The target was an XRE-family helix-turn-helix transcriptional regulator from Selenomonas: MTELSKNLQHIRAARGLRQQDVADGLGINRATYANYEAGQRSPNHVMLMKLAALFQVHVDDLLGFRPDESHLLPEEISLLERFRRLPVAKRAFFSRWVDFELQDNPNIDKKEPPFSSK

The starting binder was a nanobody, numbered here sequentially along its chain: EVQLVESGGGLVQAGGSLRLSCAASGSISRFLAQRWYRQAPGKQRELVASIYMFGDTDYVDSVKGRFTISRDNAENTLYLQMNSLKPEDTAVYYCWDSRIGRSAQSYWGQGTQVTVSS

Predicted complex (target, then binder):
Amino acid sequence: MTELSKNLQHIRAARGLRQQDVADGLGINRATYANYEAGQRSPNHVMLMKLAALFQVHVDDLLGFRPDESHLLPEEISLLERFRRLPVAKRAFFSRWVDFELQDNPNIDKKEPPFSSK
Amino acid sequence: EVQLVESGGGLVQAGGSLRLSCAASGSISRFLAQRWYRQAPGKQRELVASIYMFGDTDYVDSVKGRFTISRDNAENTLYLQMNSLKPEDTAVYYCWDSRIGRSAQSYWGQGTQVTVSS
């Protein structure tokens, strides 16, 4: 059901291992390991590290977690790059404008748009 | 291929101690589980102790508190420290090794005799 449970099953099967073989390596009951693959139980962080070591993969690969650009849309990456090139004062102004757009504030009376120039 | 060579067996008086060794040689694949079994004359081979990839251990009740399974990772050697030996511990002791490679494979040693005299 989870990305982790799918990855565990795929990695184990690709290596020709039975669930019992992984359970033996971990020193747990086969049923406990089977529950990780079924998504009915989540391994704690210690167990995740043992699984990564047993399979010789990174924990990120098990979790399907890509905290870098792989988890951001291309337009989000582009926006962050452009935001980082702004002067600090303009970054602060942009952040306040985003806050205004996200949270309707009836006490803010604005006569012009934030970036209005002629 | 992995080859297992047991040593350390012998004749000992009741109450004495022995330390069995099982040296693994051959391909350097990682172990999943290692175990000691024993077989007394006319009886079936029985599990004595297990150690798993990440250090957890299990023992049959009849040896708990008297036997300790351990390993030396640098020497790729499995040990069984046997204290407070009893005549009923008399048996041929076998090491067993399960390794991870492309798939799980298991290996047996040829056995070492332990004889405990009363």

The site spanned two stretches of the target. One ran from R15 to G27 and included the basic R18, the acidic D21 and D24, and the hydrophobic L17 and L26. The other contributed K50, A53 and L54 from a helix and Q56 from the adjoining loop. The binder's CDR1 and CDR2 touched both stretches, while CDR3 lay against the first. Every structure and outcome here was computed, and none was measured in an assay. Each trial was built on, and compared with, the best design so far, called the reference.

The first trial combined L32F in CDR1 with Y52R in CDR2. L32 had rested against the target's D21, G25 and L54, and Y52 against its D24 and G27. As a result of the pair, predicted affinity decreased sharply. No reliable pose emerged, so there were no new contacts to show which mutation was responsible.

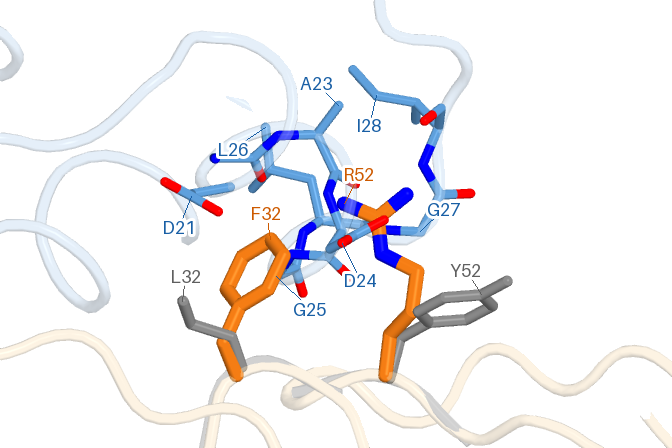
L32F and Y52R are overlaid on the earlier pose near target D21, D24, G25 and G27, with old side chains gray, new ones orange and target residues blue. Throughout, dashed lines are the polar contacts of just the one model drawn; only those that persist from model to model count as bonds in the text.

The next trial made Y52G, removing the ring from target D24 and G27, and R102G, removing a CDR3 side chain that grazed target R15. Our model estimated that the two glycines left binding about the same, and the reference stayed. G52 only brushed target D24 and G25, and G102 made no lasting contact. Neither large side chain seemed essential, although opposing effects could have cancelled.

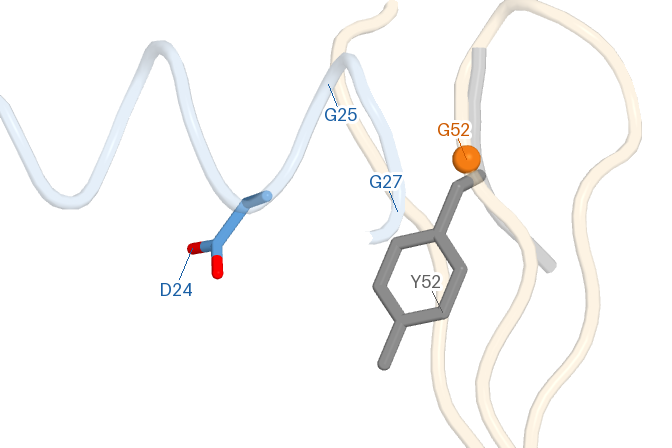
Y52G is shown beside target D24, G25 and G27.

Y52S alone then replaced that same ring with a small polar side chain. Where this mutation was made, predicted affinity climbed, and the variant became the reference. S52 lightly touched target D24 through G27, while the binder's M53 lost its backbone hydrogen bond to target G25. A small hydroxyl may have suited this spot better than a ring, but the contacts did not explain the gain.

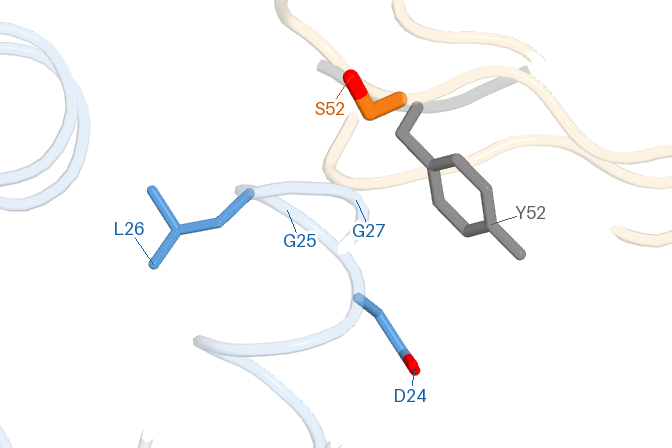
Y52S is shown with target D24, G25, L26 and G27.

R35D reversed the charge of a CDR1 residue that formed a salt bridge with target D24. In a word, the prediction was worse, and by a wide margin. The variant could not be placed on the target with confidence. The likely reason was that an attraction had given way to repulsion between two carboxylates.

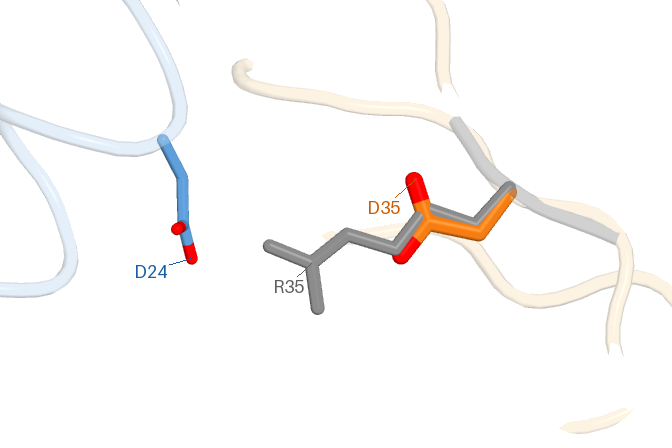
R35D is overlaid on the earlier pose beside target D24.

Another trial paired L32F with R35Q, altering both the leucine on target D21, G25 and L54 and the arginine bridged to target D24. As a result, modelled affinity fell steeply. F32 kept the leucine's contacts and added target L17, but Q35 hardly reached D24. Elsewhere in the binder, M53 regained its bond to target G25, R30 lost a hydrogen bond to the backbone of target L54, and F54 left G25. The missing salt bridge was a plausible cause, though L32F was never tested alone.

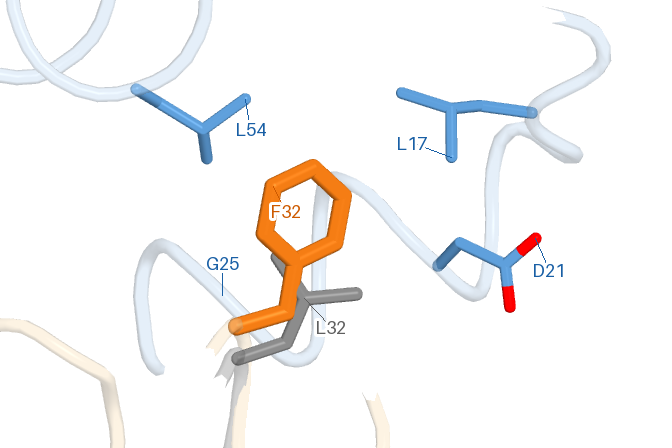
L32F is shown among target L17, D21, G25 and L54.

S98K placed a lysine in CDR3, where the serine had made no consistent contact with the target. Our model estimated that it boosted binding, and it was carried forward. K98 lay against target D21 and formed salt bridges with both D21 and D24. It also came close to the target's positive R18, but pairing with the acids apparently outweighed that repulsion.

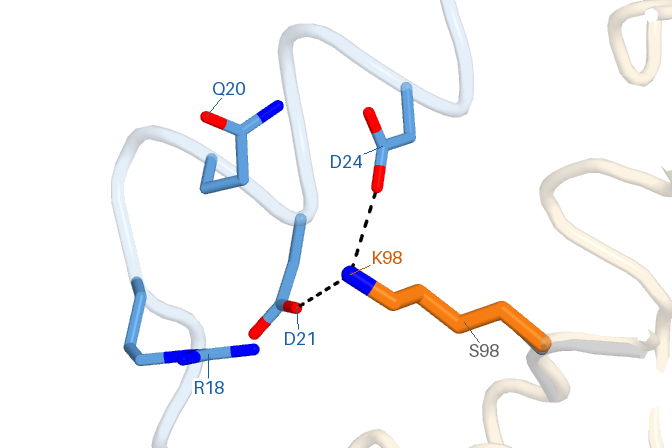
S98K is shown with target R18, Q20, D21 and D24.

S103G and S106E changed two more CDR3 serines, neither of which had any steady hold on the target. With both in place, computed affinity climbed, and the pair joined the reference. G103 made a backbone-to-backbone hydrogen bond with target R15, and E106 formed a salt bridge with target R18. Glycine's flexibility may have let the loop approach while glutamate supplied a complementary charge, but their contributions could not be separated.

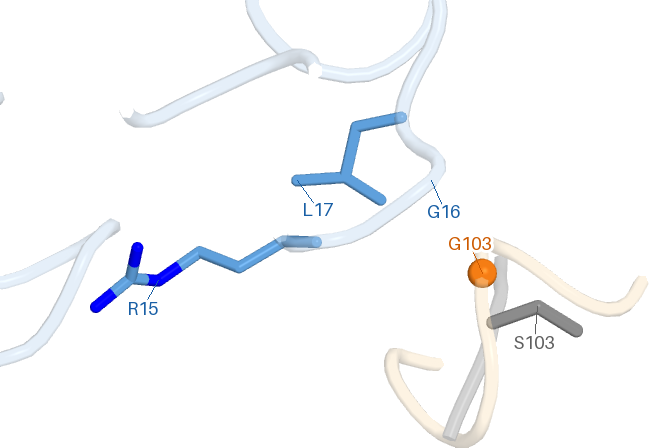
S103G is shown next to target R15, G16 and L17.

D56F put an aromatic ring in place of a CDR2 aspartate that, in the reference, formed a salt bridge with target K50. The one-word verdict on predicted binding was worse. F56 still leaned on K50, but contact with the lysine's side chain probably could not repay the loss of the charge pair.

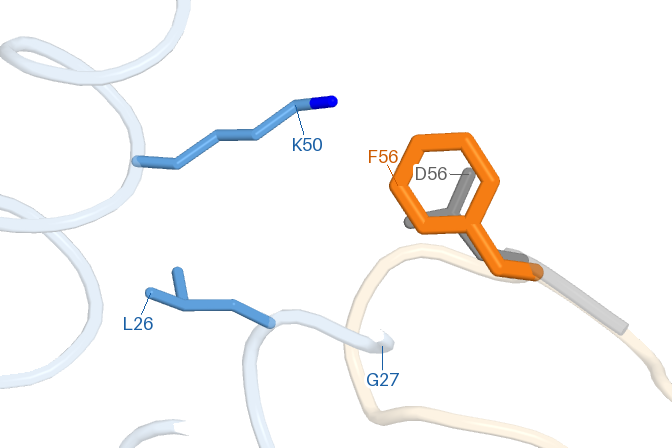
D56F is shown with target L26, G27 and K50.

F31V in CDR1 and Q105T in CDR3 changed two residues with no regular target contact. As a result of these mutations, predicted affinity increased, and both were kept. Neither new residue engaged the target either. However, the binder's R30 recovered a hydrogen bond to the backbone of target A53, M53 its bond to target G25, and F54 its contact with target L54, while K98 stopped packing against target D21. One or both mutations may have acted indirectly, by changing how the loops sat.

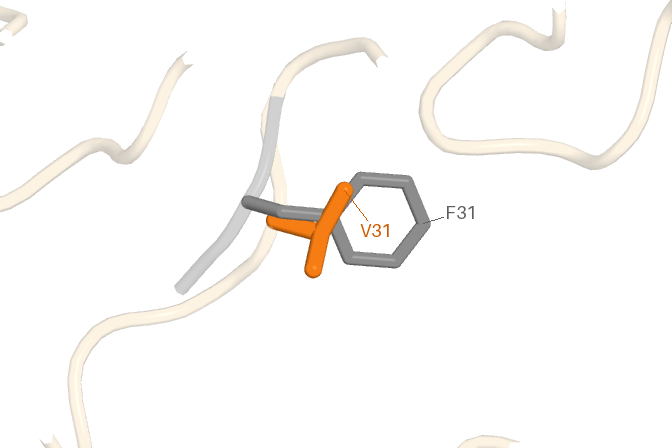
F31V is shown with the old binder overlaid on the new pose and no target residue near enough to draw.

A33L enlarged a CDR1 alanine that sat against target D24, and S52D added a charge to the position skimming target D24 through G27. Our model estimated that the pair diminished binding. Both new residues kept the old contacts, but the binder lost the R35 salt bridge to D24 and the hydrogen bonds from R30 to target A53 and M53 to target G25. Extra bulk or a second acid near D24 could each have unsettled these neighbours.

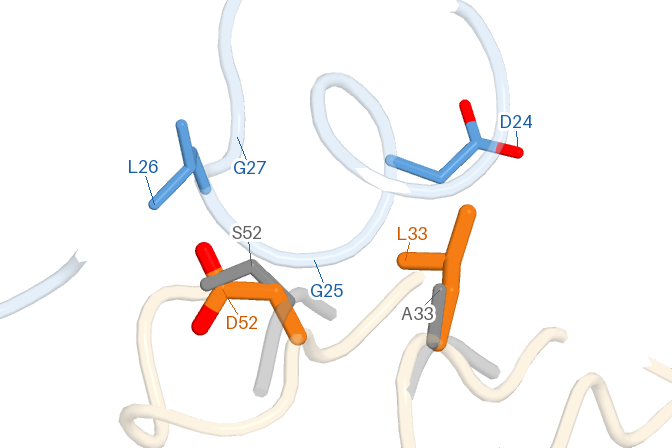
S52D and A33L are shown with target D24, G25, L26 and G27.

The following trial made I28L and F54S. The binder's I28, in CDR1, had no persistent target contact, whereas its F54, in CDR2, lay across target K50, A53 and L54. Where both mutations were made, predicted affinity dropped a long way. L28 stayed out of the interface, S54 reached only K50, and the binder's R30 lost its bond to A53. Loss of the ring's hydrophobic cover was the likelier cause.

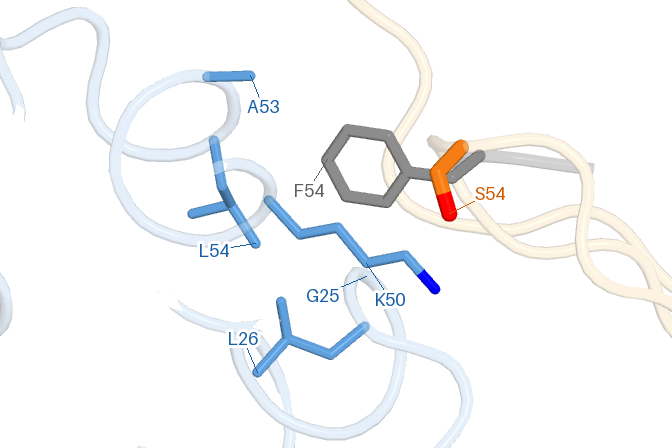
F54S is shown with target G25, L26, K50, A53 and L54.

L32I swapped the leucine on target D21, G25 and L54 for an isomer that branches closer to the backbone. Summed up in a word, the prediction was neutral, so leucine stayed. I32 touched target D21 and D24, which suggested that a similar hydrophobic side chain could pack somewhat differently here at little cost.

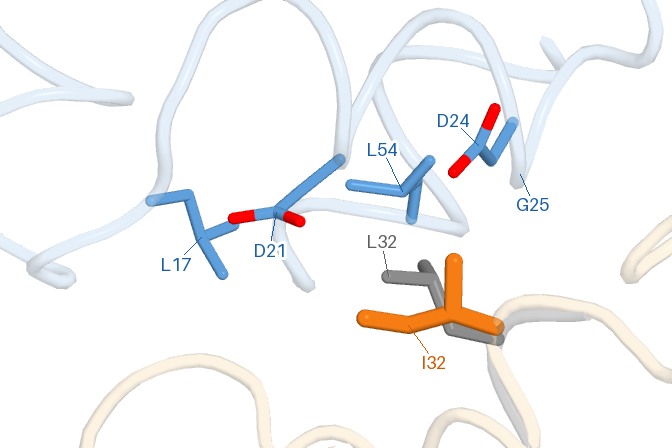
L32I is shown among target L17, D21, D24, G25 and L54.

I28Y and F54W enlarged both the binder's noncontacting isoleucine and its ring on target K50, A53 and L54. As a result, computed affinity decreased. Y28 found no stable partner, and W54 kept only K50. Tryptophan may have been too large to settle where phenylalanine had, so aromatic character alone did not appear to be enough.

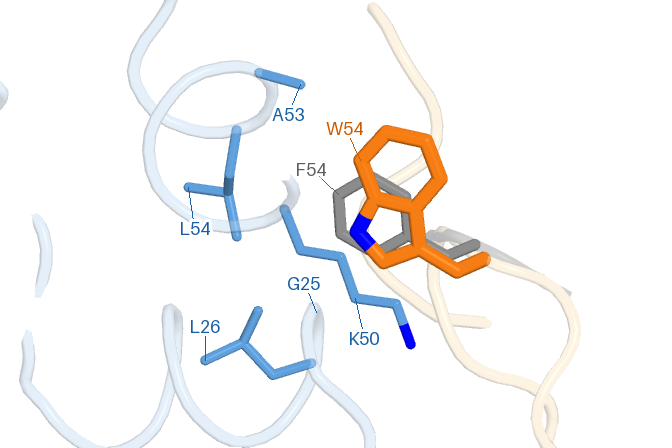
F54W is shown beside target G25, L26, K50, A53 and L54.

I28L was then paired with F54Q, which offered target K50, A53 and L54 a polar amide in place of the ring. Our model estimated that this weakened binding. L28 again made no lasting contact, Q54 touched only K50, and the binder's R30 lost its bond to A53. Serine, tryptophan and glutamine had all let go of A53 and L54, pointing to binder position 54, although each had come with a mutation at 28.

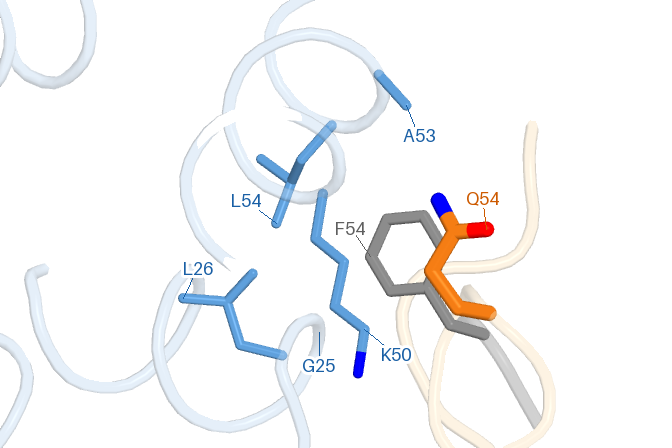
F54Q is shown near target G25, L26, K50, A53 and L54.

L32M exchanged the leucine against target D21, G25 and L54 for a longer, unbranched side chain. With this mutation, predicted affinity was preserved, and the reference did not change. M32 kept those contacts and also reached target L17. The added contact brought no clear benefit, perhaps because flexible methionine gives up more freedom on binding.

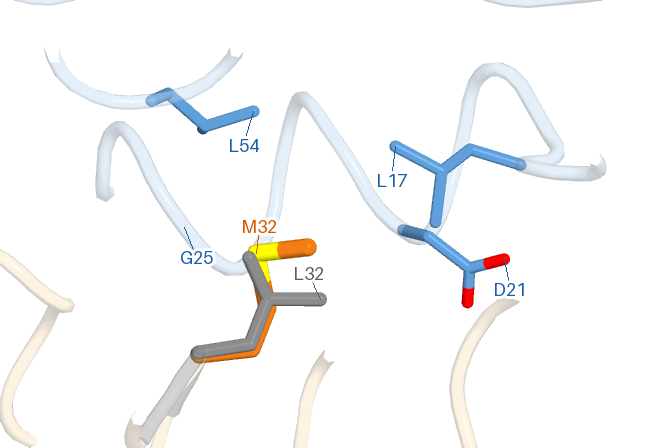
L32M is shown with target L17, D21, G25 and L54.

F54K, made alone, replaced the ring lying on target K50, A53 and L54 with a positive charge. Put briefly, predicted binding was far worse. There was no dependable pose to inspect, but the lysine presumably sacrificed hydrophobic packing while bringing a like charge near K50. This time the effect belonged to binder position 54 alone.

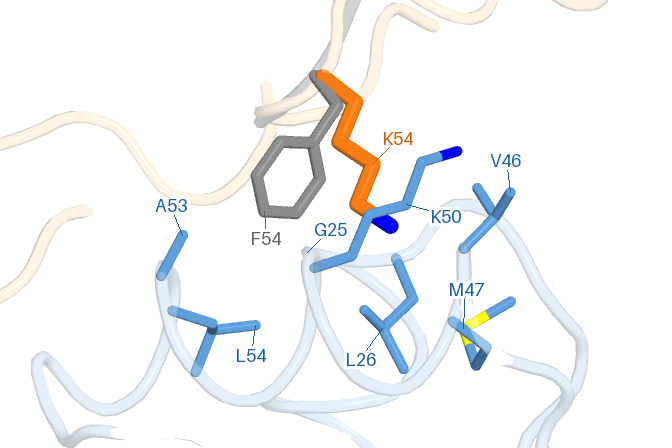
F54K is overlaid on the earlier pose near target L26, M47, K50, A53 and L54.

L32N put a polar residue of similar shape where leucine met target D21, G25 and L54. As a result, expected affinity decreased. N32 no longer held the target, the binder's A33 left target D24, and its E106 lost the bridge to target R18. New contacts from binder S52, W96 and K98 to target L26, D24 and D21, respectively, did not compensate. Since isoleucine and methionine had been tolerated, the position appeared to need a nonpolar side chain.

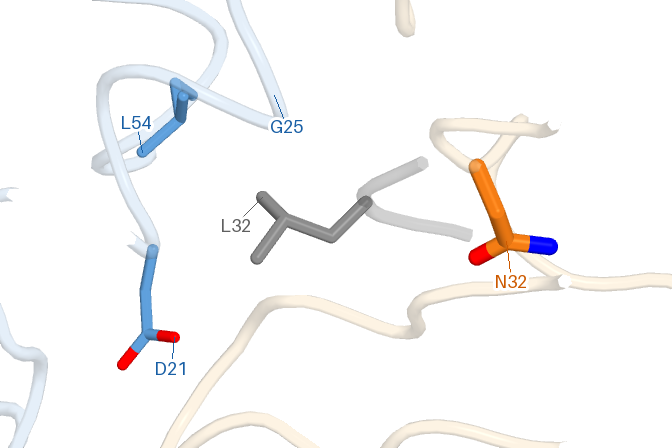
L32N is shown with target D21, G25 and L54.

R35K exchanged the arginine bridged to target D24 for another basic residue. Our model estimated that binding was essentially unchanged, and arginine was retained. K35 formed the same salt bridge. Set beside the aspartate and glutamine variants, this suggested that positive charge mattered more than arginine's particular shape.

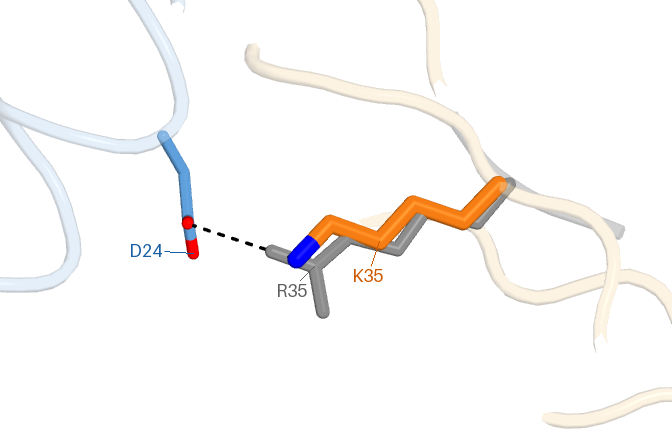
R35K is shown beside target D24.

The best design overall carried F31V, Y52S, S98K, S103G, Q105T and S106E, and was predicted to bind far better than the starting nanobody, with a confidently modelled interface: EVQLVESGGGLVQAGGSLRLSCAASGSISRVLAQRWYRQAPGKQRELVASISMFGDTDYVDSVKGRFTISRDNAENTLYLQMNSLKPEDTAVYYCWDKRIGRGATEYWGQGTQVTVSS

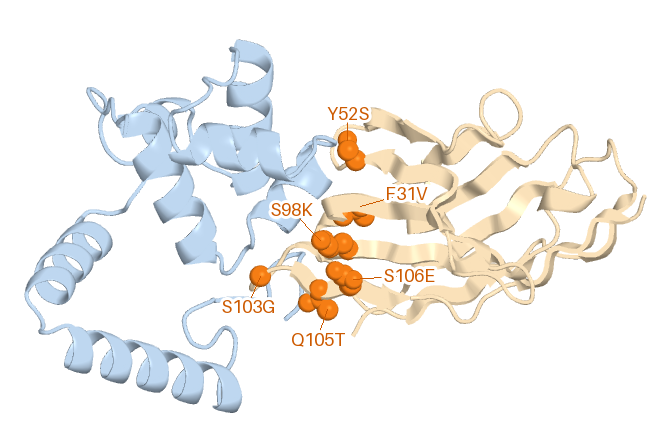
The whole final complex is shown with the target pale blue, the binder pale orange and the side chains that differ from the start as orange spheres.

Against this target, the predictions favored a binder that matched the site's charges. That meant arginine or lysine at binder position 35 for target D24, lysine at 98 for target D21 and D24, and aspartate at 56 for target K50. Glutamate at 106, facing target R18, was favored together with glycine at 103, whose backbone bonded to target R15.

For packing, they favored phenylalanine at binder position 54, across target K50, A53 and L54, and leucine, isoleucine or methionine at 32. Serine did best at 52, and V31 with T105 helped from outside the interface. The binder's R30 and M53 bonded to the target's backbone, and its I100 and A104 rested on target L17 and D21, though none of these was varied.

The predictions argued against an acid at binder position 35, a lysine at 54, a polar residue at 32 and trading the charge at 56 for a ring. Less directly, because the mutations came in pairs, they also discouraged neutralizing position 35, shrinking or enlarging the side chain at 54, placing a ring at 32, and adding bulk at 33 or charge at 52 beside target D24.